# Mutating an antibody Fv against a Bacillales VOC domain-containing protein

Target sequence: MSKVLRFELQVPNPEEAIQFYTNSFGWKFEKMPGPHDYWFIITGESDRPGIDGGLMKSPDGATRTTNSIEVPSVDEYINKVTENGGQVVVPKTAIPNMGYFAYCIDNQGLLFGVCEENIEA

Starting Fv: VH: QVQLQQSGPRLVRPSQTLSLTCAISGDSITNSDYIWSWIRQSPSRGLEWLGRTTVGSSGSNDYAVSVKSRITVNPDTSRNQFTLQLNSVTPEDTALYYCAREELNLRFGIPRAFDYWGQGTLVTVSS VL: QSALTQPASVSGSPGQSITISCTGTSSDKNGVYMANWYQQHPDKAPKVLLYEVDKRPSGVSSRFSGSKSGNTASLTISGLQAEDQADYHCSSLENQWTTVFGGGTKLTVL

Modelled complex:
Amino acid sequence: MSKVLRFELQVPNPEEAIQFYTNSFGWKFEKMPGPHDYWFIITGESDRPGIDGGLMKSPDGATRTTNSIEVPSVDEYINKVTENGGQVVVPKTAIPNMGYFAYCIDNQGLLFGVCEENIEA
Amino acid sequence: QVQLQQSGPRLVRPSQTLSLTCAISGDSITNSDYIWSWIRQSPSRGLEWLGRTTVGSSGSNDYAVSVKSRITVNPDTSRNQFTLQLNSVTPEDTALYYCAREELNLRFGIPRAFDYWGQGTLVTVSS
Amino acid sequence: QSALTQPASVSGSPGQSITISCTGTSSDKNGVYMANWYQQHPDKAPKVLLYEVDKRPSGVSSRFSGSKSGNTASLTISGLQAEDQADYHCSSLENQWTTVFGGGTKLTVL
């Protein structure tokens, strides 16, 4: 079984979202290094039950929440997605020194991510 | 009607910087539906995507791994144009250079296809 | 970096159908994603024929069609005509942000 590792927020203006959730719920935001803007969201202390998240700019301006599922191998699991009637829409992409991700739609068109930790990416 | 007009020198000496300009008419470089790329073509390599500017989208440029240490693509929104700078050229950089408009799949934020191309500039790198 | 493999040349007679393949390498498992096809006549810039595997821009003849099976995208030209003699290029996403082209295929109409 593979768990949902994080929720992801896709919003038109990430800086406004950072202000809103920080002021409303006390969330912390850590910007990833690199050329493409992405923030990790820390929603509470690690010893509490709950989910941390991610934040990115929405490509089309629509607001979305998606789930990112942690898998042992993105290659293996995107094959499983396609075998079960889903599609890969954003191909496997490396995040140097962290891992890989891809985005898929399920057999009903619901967008979700898969990710794999791999420090050799 | 969208048109891409290229300009720049056709002969560049080894170790110097290749600079080309692409002027856009019939569209705006800030149009968020599109991204703006440089592509080159040679007999030995075929078509090779080099890089793009992301003005009007995610806010960063993307470059092909083969050239990323030497390339810069610069938008100029005031002149509605974008430039290619390729540093430290060698004879292997001799090619026909194109600028192109690239449609963006807005739902997923990924490139689609190059729907308008400049006329091409043959750049020779030799002593 | 992944490369896309196309046959160097293909040929056909007027009225026949021909197919040009575009295969990704299996070494990195990314395959061929969102394949695009371009036609290029001599001394001209490429022109898009198909995008996202099988979608045809307005103004492109229905004689051009596309498909994908596994790691291979295919361009099919039905009812081959003399003006189809050109170079044909495929492209694919290498990752979310980068694009790669195939080596190109020269089509000769006999």

The site on this VOC domain-containing protein centres on a largely hydrophobic set of strand residues: V88, V89, V90, T93, F101, I105, G109 and L111. The Fv also reaches loop residues P35, H36, D60 and P91. Antibody residues are marked heavy or light and numbered sequentially along each chain, and unmarked residues belong to the target.

All structures and binding changes here are computed predictions, not measurements. Each mutant is compared with its parent, the best design up to that point.

1. Q: Heavy S57, in CDR-H2, grazes K57. If the Fv carries heavy S57G, does predicted binding get stronger? A: No, it stays about the same, and the parent is kept. Glycine makes no lasting contact, so the serine probably contributes little.

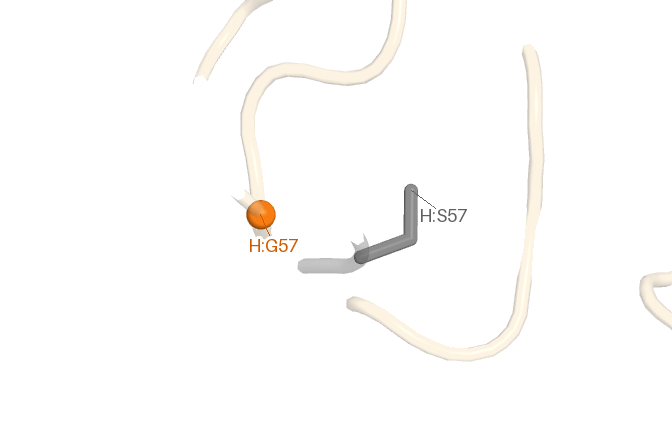
Heavy S57G, with no target residue near enough to draw; close-ups show the old side chain in gray, the new one in orange and target residues in blue. Only one of the repeated predictions is pictured each time, with dashes for its possible hydrogen bonds; the text follows the consensus of the predictions, so the two can differ.

2. Q: Light Q96, in CDR-L3, rests against V90, T93 and F101, and its backbone hydrogen-bonds to T93. True or false: light Q96L impairs predicted recognition? A: True, and severely, so the parent stays. The mutant cannot be placed reliably on the target. Leucine may be a poor shape for this spot, however hydrophobic the surroundings.

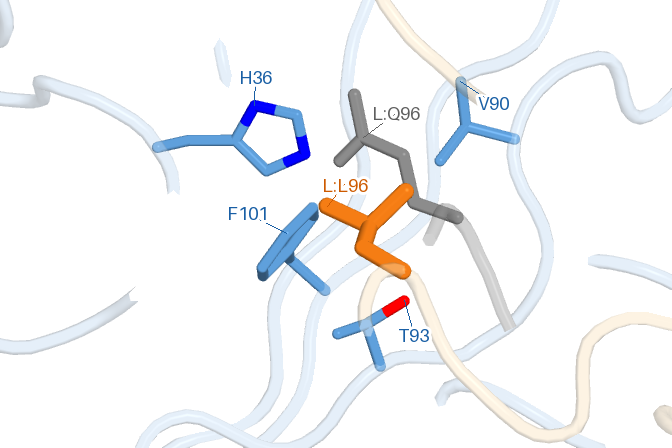
Light Q96L with target H36, V90, T93 and F101.

3. Q: Heavy R107, in CDR-H3, hydrogen-bonds to the backbone of target G109. Is heavy R107N predicted to be a better, worse or equivalent binder? A: A far worse one, and it is dropped. No dependable binding pose emerges. Asparagine is shorter and uncharged, suggesting that arginine's reach or charge matters.

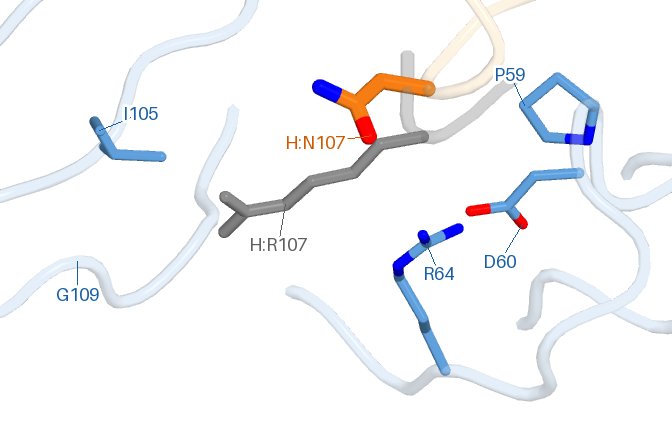
Heavy R107N with target P59, D60, R64, I105 and G109.

4. Q: Light N95, in CDR-L3, lies against T93. Where does light N95D land relative to the parent in predicted binding? A: Above it, and this mutant becomes the parent. Aspartate keeps the same contact with nearly the same shape. Its negative charge may complement nearby K92, although no salt bridge is seen.

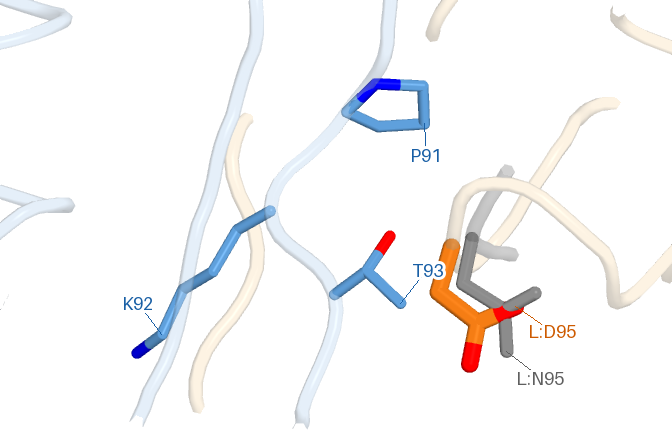
Light N95D with target P91, K92 and T93.

5. Q: Light Q96 still touches V90, T93 and F101. Is light Q96M predicted to be a step backward? A: No, more like standing still, and glutamine stays. Methionine preserves those contacts and the backbone hydrogen bond to T93. Being unbranched and flexible, it may follow glutamine's path where leucine cannot.

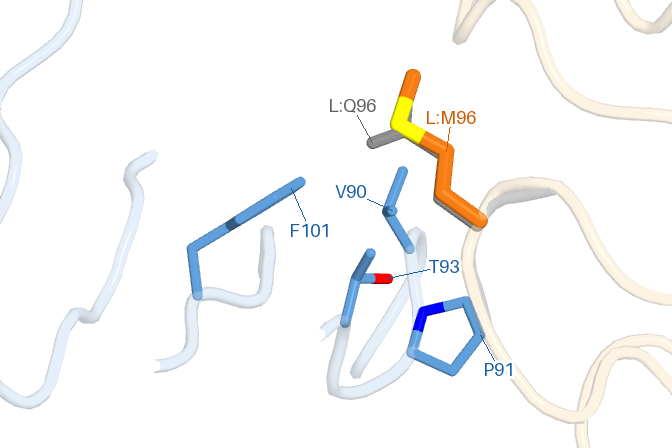
Light Q96M with target V90, P91, T93 and F101.

6. Q: Heavy I35, in CDR-H1, has no stable contact with the target. Does heavy I35A strengthen modelled binding? A: Yes, and the mutation is carried forward. Alanine makes no stable contact either, and light Q96 loses touch with F101, so the contacts do not explain the gain. A smaller side chain might let neighbouring loops settle differently.

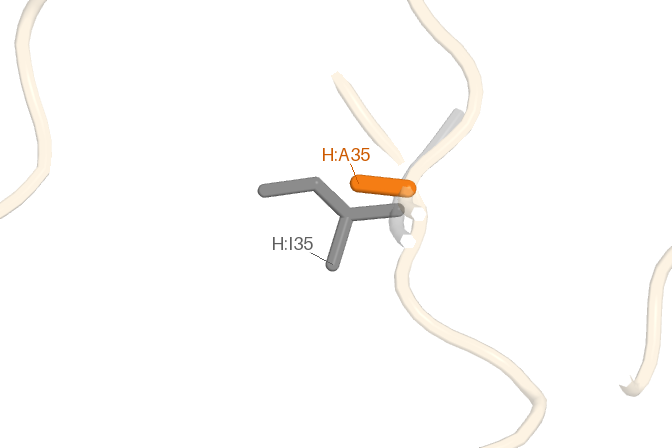
Heavy I35A, with no target residue close enough to show.

7. Q: Heavy G109, in CDR-H3, only brushes P59. True or false: heavy G109N impairs predicted recognition? A: False; it improves, giving a new parent. Asparagine packs against P59. Elsewhere, light N30 gains packing and a hydrogen bond with helix residue T82, light M34 meets V89, and light W97 leaves T93. The added side chain plausibly fills a gap and shifts how the Fv sits.

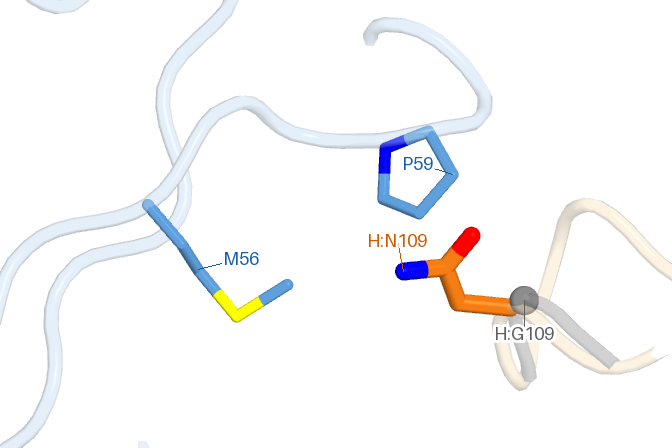
Heavy G109N with target M56 and P59.

8. Q: Light M34, in CDR-L1, now leans on V89. Is light M34F expected to be better, worse or equivalent? A: Equivalent, so methionine remains. Phenylalanine touches the same valine, and either hydrophobic side chain seems sufficient to cover it.

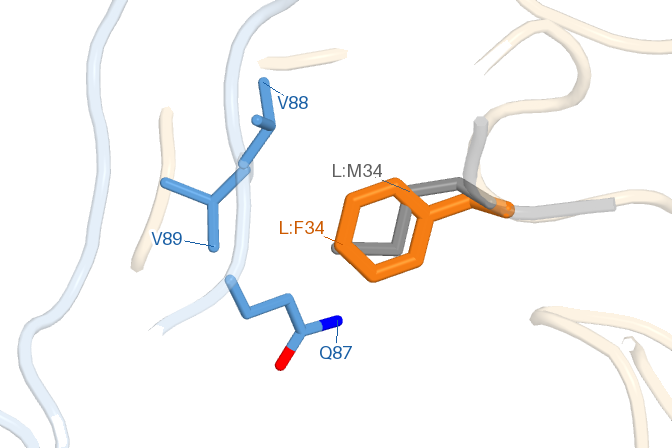
Light M34F with target Q87, V88 and V89.

9. Q: Heavy S57 still skims K57 in the current parent. Where does heavy S57G land in predicted binding on this background? A: On par, and the parent is unchanged. The faint contact disappears, again suggesting that it is dispensable.

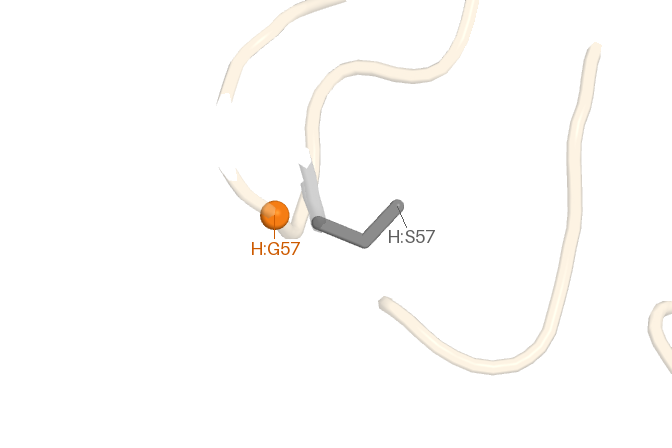
Heavy S57G, with no target residue within drawing range.

10. Q: Heavy R107 now makes only glancing contact with target D60, R64 and G109. Is heavy R107I a predicted step backward? A: Yes, a large one, and arginine is kept. The mutant has no trustworthy pose. Such faint contacts hardly explain the loss, but a branched hydrocarbon may be a poor substitute for a long, positive side chain near acidic D60.

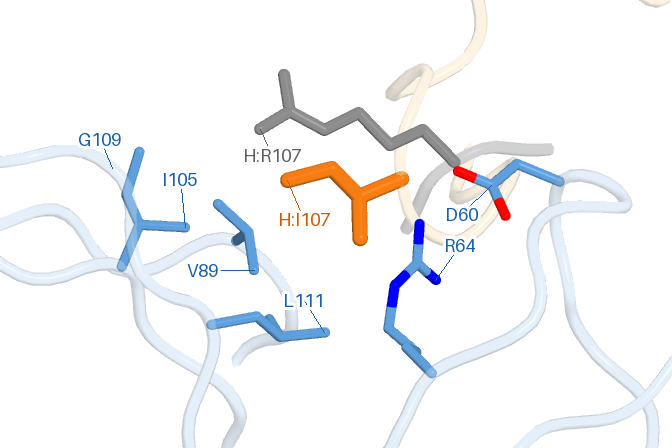
Heavy R107I with target D60, R64, V89, I105, G109 and L111.

11. Q: Light D54, in CDR-L2, makes no persistent target contact. If the Fv carries light D54N, does computed binding get stronger? A: No, it stays about level, and the mutation is left out. Asparagine does not engage the target either, so the charge here probably matters little.

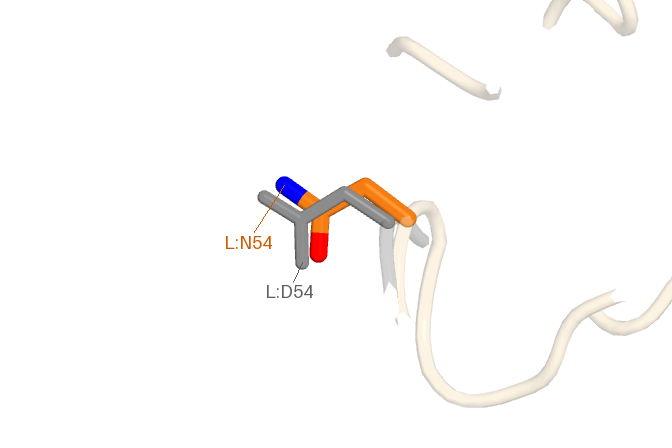
Light D54N, with no target residue near enough to appear.

12. Q: Light D95 sits against T93. True or false: light D95Y impairs predicted recognition? A: True, by a wide margin, and aspartate stays. Tyrosine still touches T93, and heavy R107 even regains its hydrogen bond to the target G109 backbone, so the contacts do not account for the drop. Lost charge alone seems an incomplete reason, since neutral asparagine also fits here; the bulky ring may add a cost.

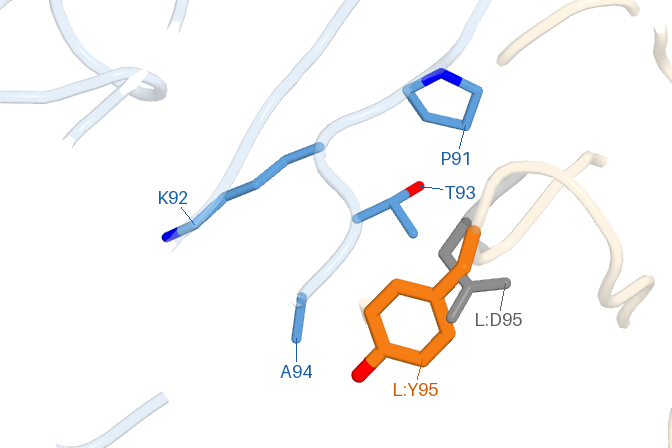
Light D95Y with target P91, K92, T93 and A94.

13. Q: Light Q96 now contacts V90 and T93, with its backbone hydrogen bond intact. On this parent, is light Q96M predicted to be better, worse or equivalent? A: Worse, and it is set aside. Methionine keeps those interactions and adds F101, while light W97 gains T93 and F101, so the contacts offer no explanation. The same mutation is neutral in mutant 5, suggesting that the heavy-chain changes since then alter what this position tolerates.

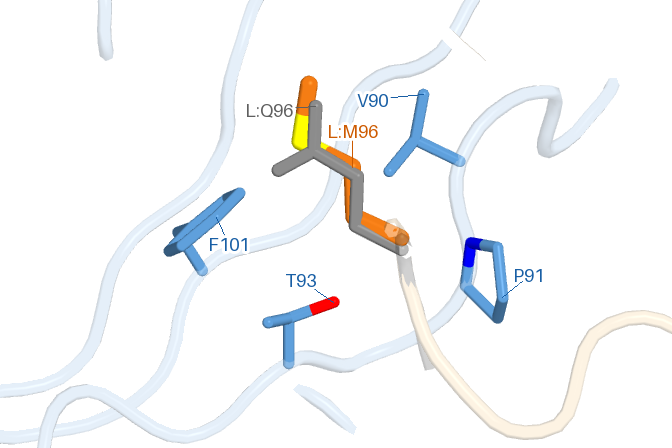
Light Q96M with target V90, P91, T93 and F101.

14. Q: With light Q96 still against V90 and T93, where does light Q96H land in predicted binding? A: Below the parent, which is retained. Histidine holds both contacts and the backbone hydrogen bond, but light M34 loses V89. A rigid ring may fit less easily than glutamine and nudge the light chain.

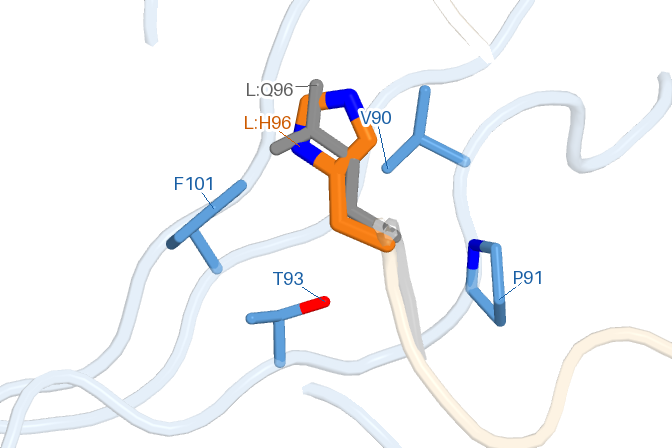
Light Q96H with target V90, P91, T93 and F101.

15. Q: Heavy R107 lies just within reach of target D60, R64 and G109. Is heavy R107N a step backward for this parent? A: Yes, predicted binding worsens, and arginine remains. Asparagine grazes only D60 and R64. Light Y33 gains packing with V89 and hydrogen bonds to the V88 and V89 backbone, but heavy F108 loses I105, light K29 loses N79, and light N30 loses its hydrogen bond to T82. Arginine may therefore help position the wider interface.

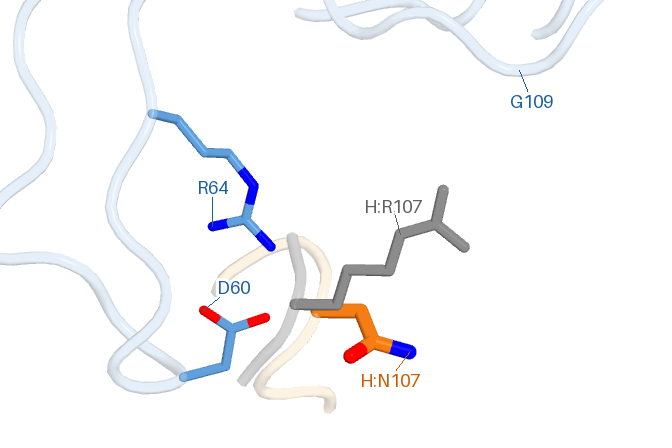
Heavy R107N with target D60, R64 and G109.

16. Q: Heavy F108, in CDR-H3, nestles among V89, I105 and L111. If the Fv carries heavy F108T, does predicted binding get stronger? A: No, it weakens sharply, and the parent stands. No convincing pose is found. Small, polar threonine probably cannot cover the hydrophobic patch that the ring spans.

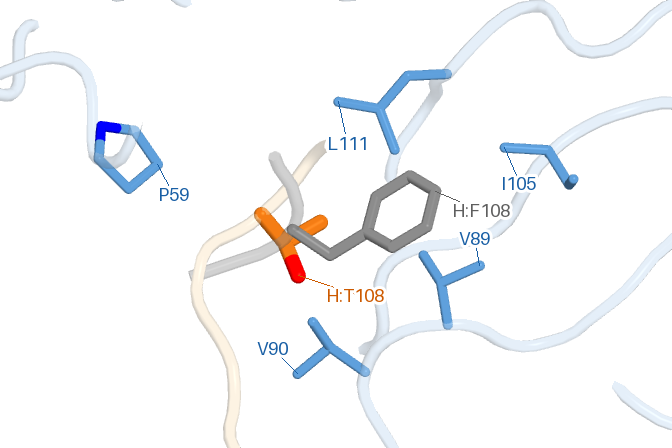
Heavy F108T with target P59, V89, V90, I105 and L111.

The best design overall is mutant 7, which combines light N95D, heavy I35A and heavy G109N. Its interface is confidently modelled, and it is predicted to bind far better than the starting Fv.

Final Fv: VH: QVQLQQSGPRLVRPSQTLSLTCAISGDSITNSDYAWSWIRQSPSRGLEWLGRTTVGSSGSNDYAVSVKSRITVNPDTSRNQFTLQLNSVTPEDTALYYCAREELNLRFNIPRAFDYWGQGTLVTVSS VL: QSALTQPASVSGSPGQSITISCTGTSSDKNGVYMANWYQQHPDKAPKVLLYEVDKRPSGVSSRFSGSKSGNTASLTISGLQAEDQADYHCSSLEDQWTTVFGGGTKLTVL

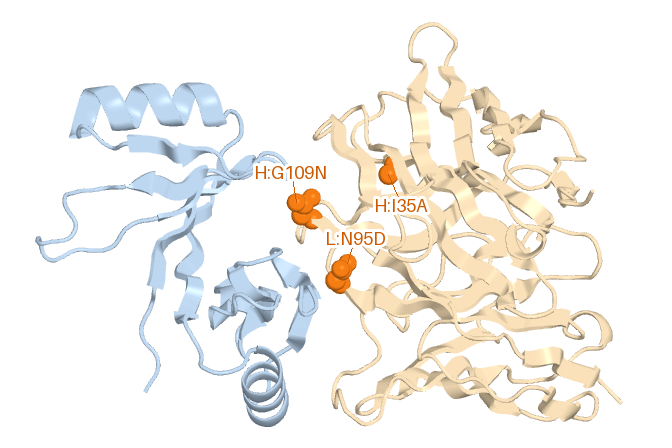
The final complex, with the target in pale blue, the Fv in pale orange and the side chains that differ from the start as orange spheres.

Against this target, the predictions favor hydrophobic cover for the strands, notably an aromatic ring at heavy 108 over V89, I105 and L111. Methionine and phenylalanine serve about equally at light 34 on V89. Heavy I110 on V90, light Y33 and L93 around P91, and light W97 and heavy D62 at H36 also form part of the modelled interface, though no mutant tests them.

Around that core, the predictions favor particular polar side chains: arginine at heavy 107, asparagine at heavy 109 against P59, a compact aspartate at light 95 beside T93, and glutamine at light 96 across V90 and T93. Away from direct contact, they prefer alanine to isoleucine at heavy 35, and are indifferent to the mutations tried at heavy 57 and light 54. They disfavor threonine at heavy 108, shorter uncharged residues at heavy 107, tyrosine at light 95, and leucine, histidine or, on the final background, methionine at light 96.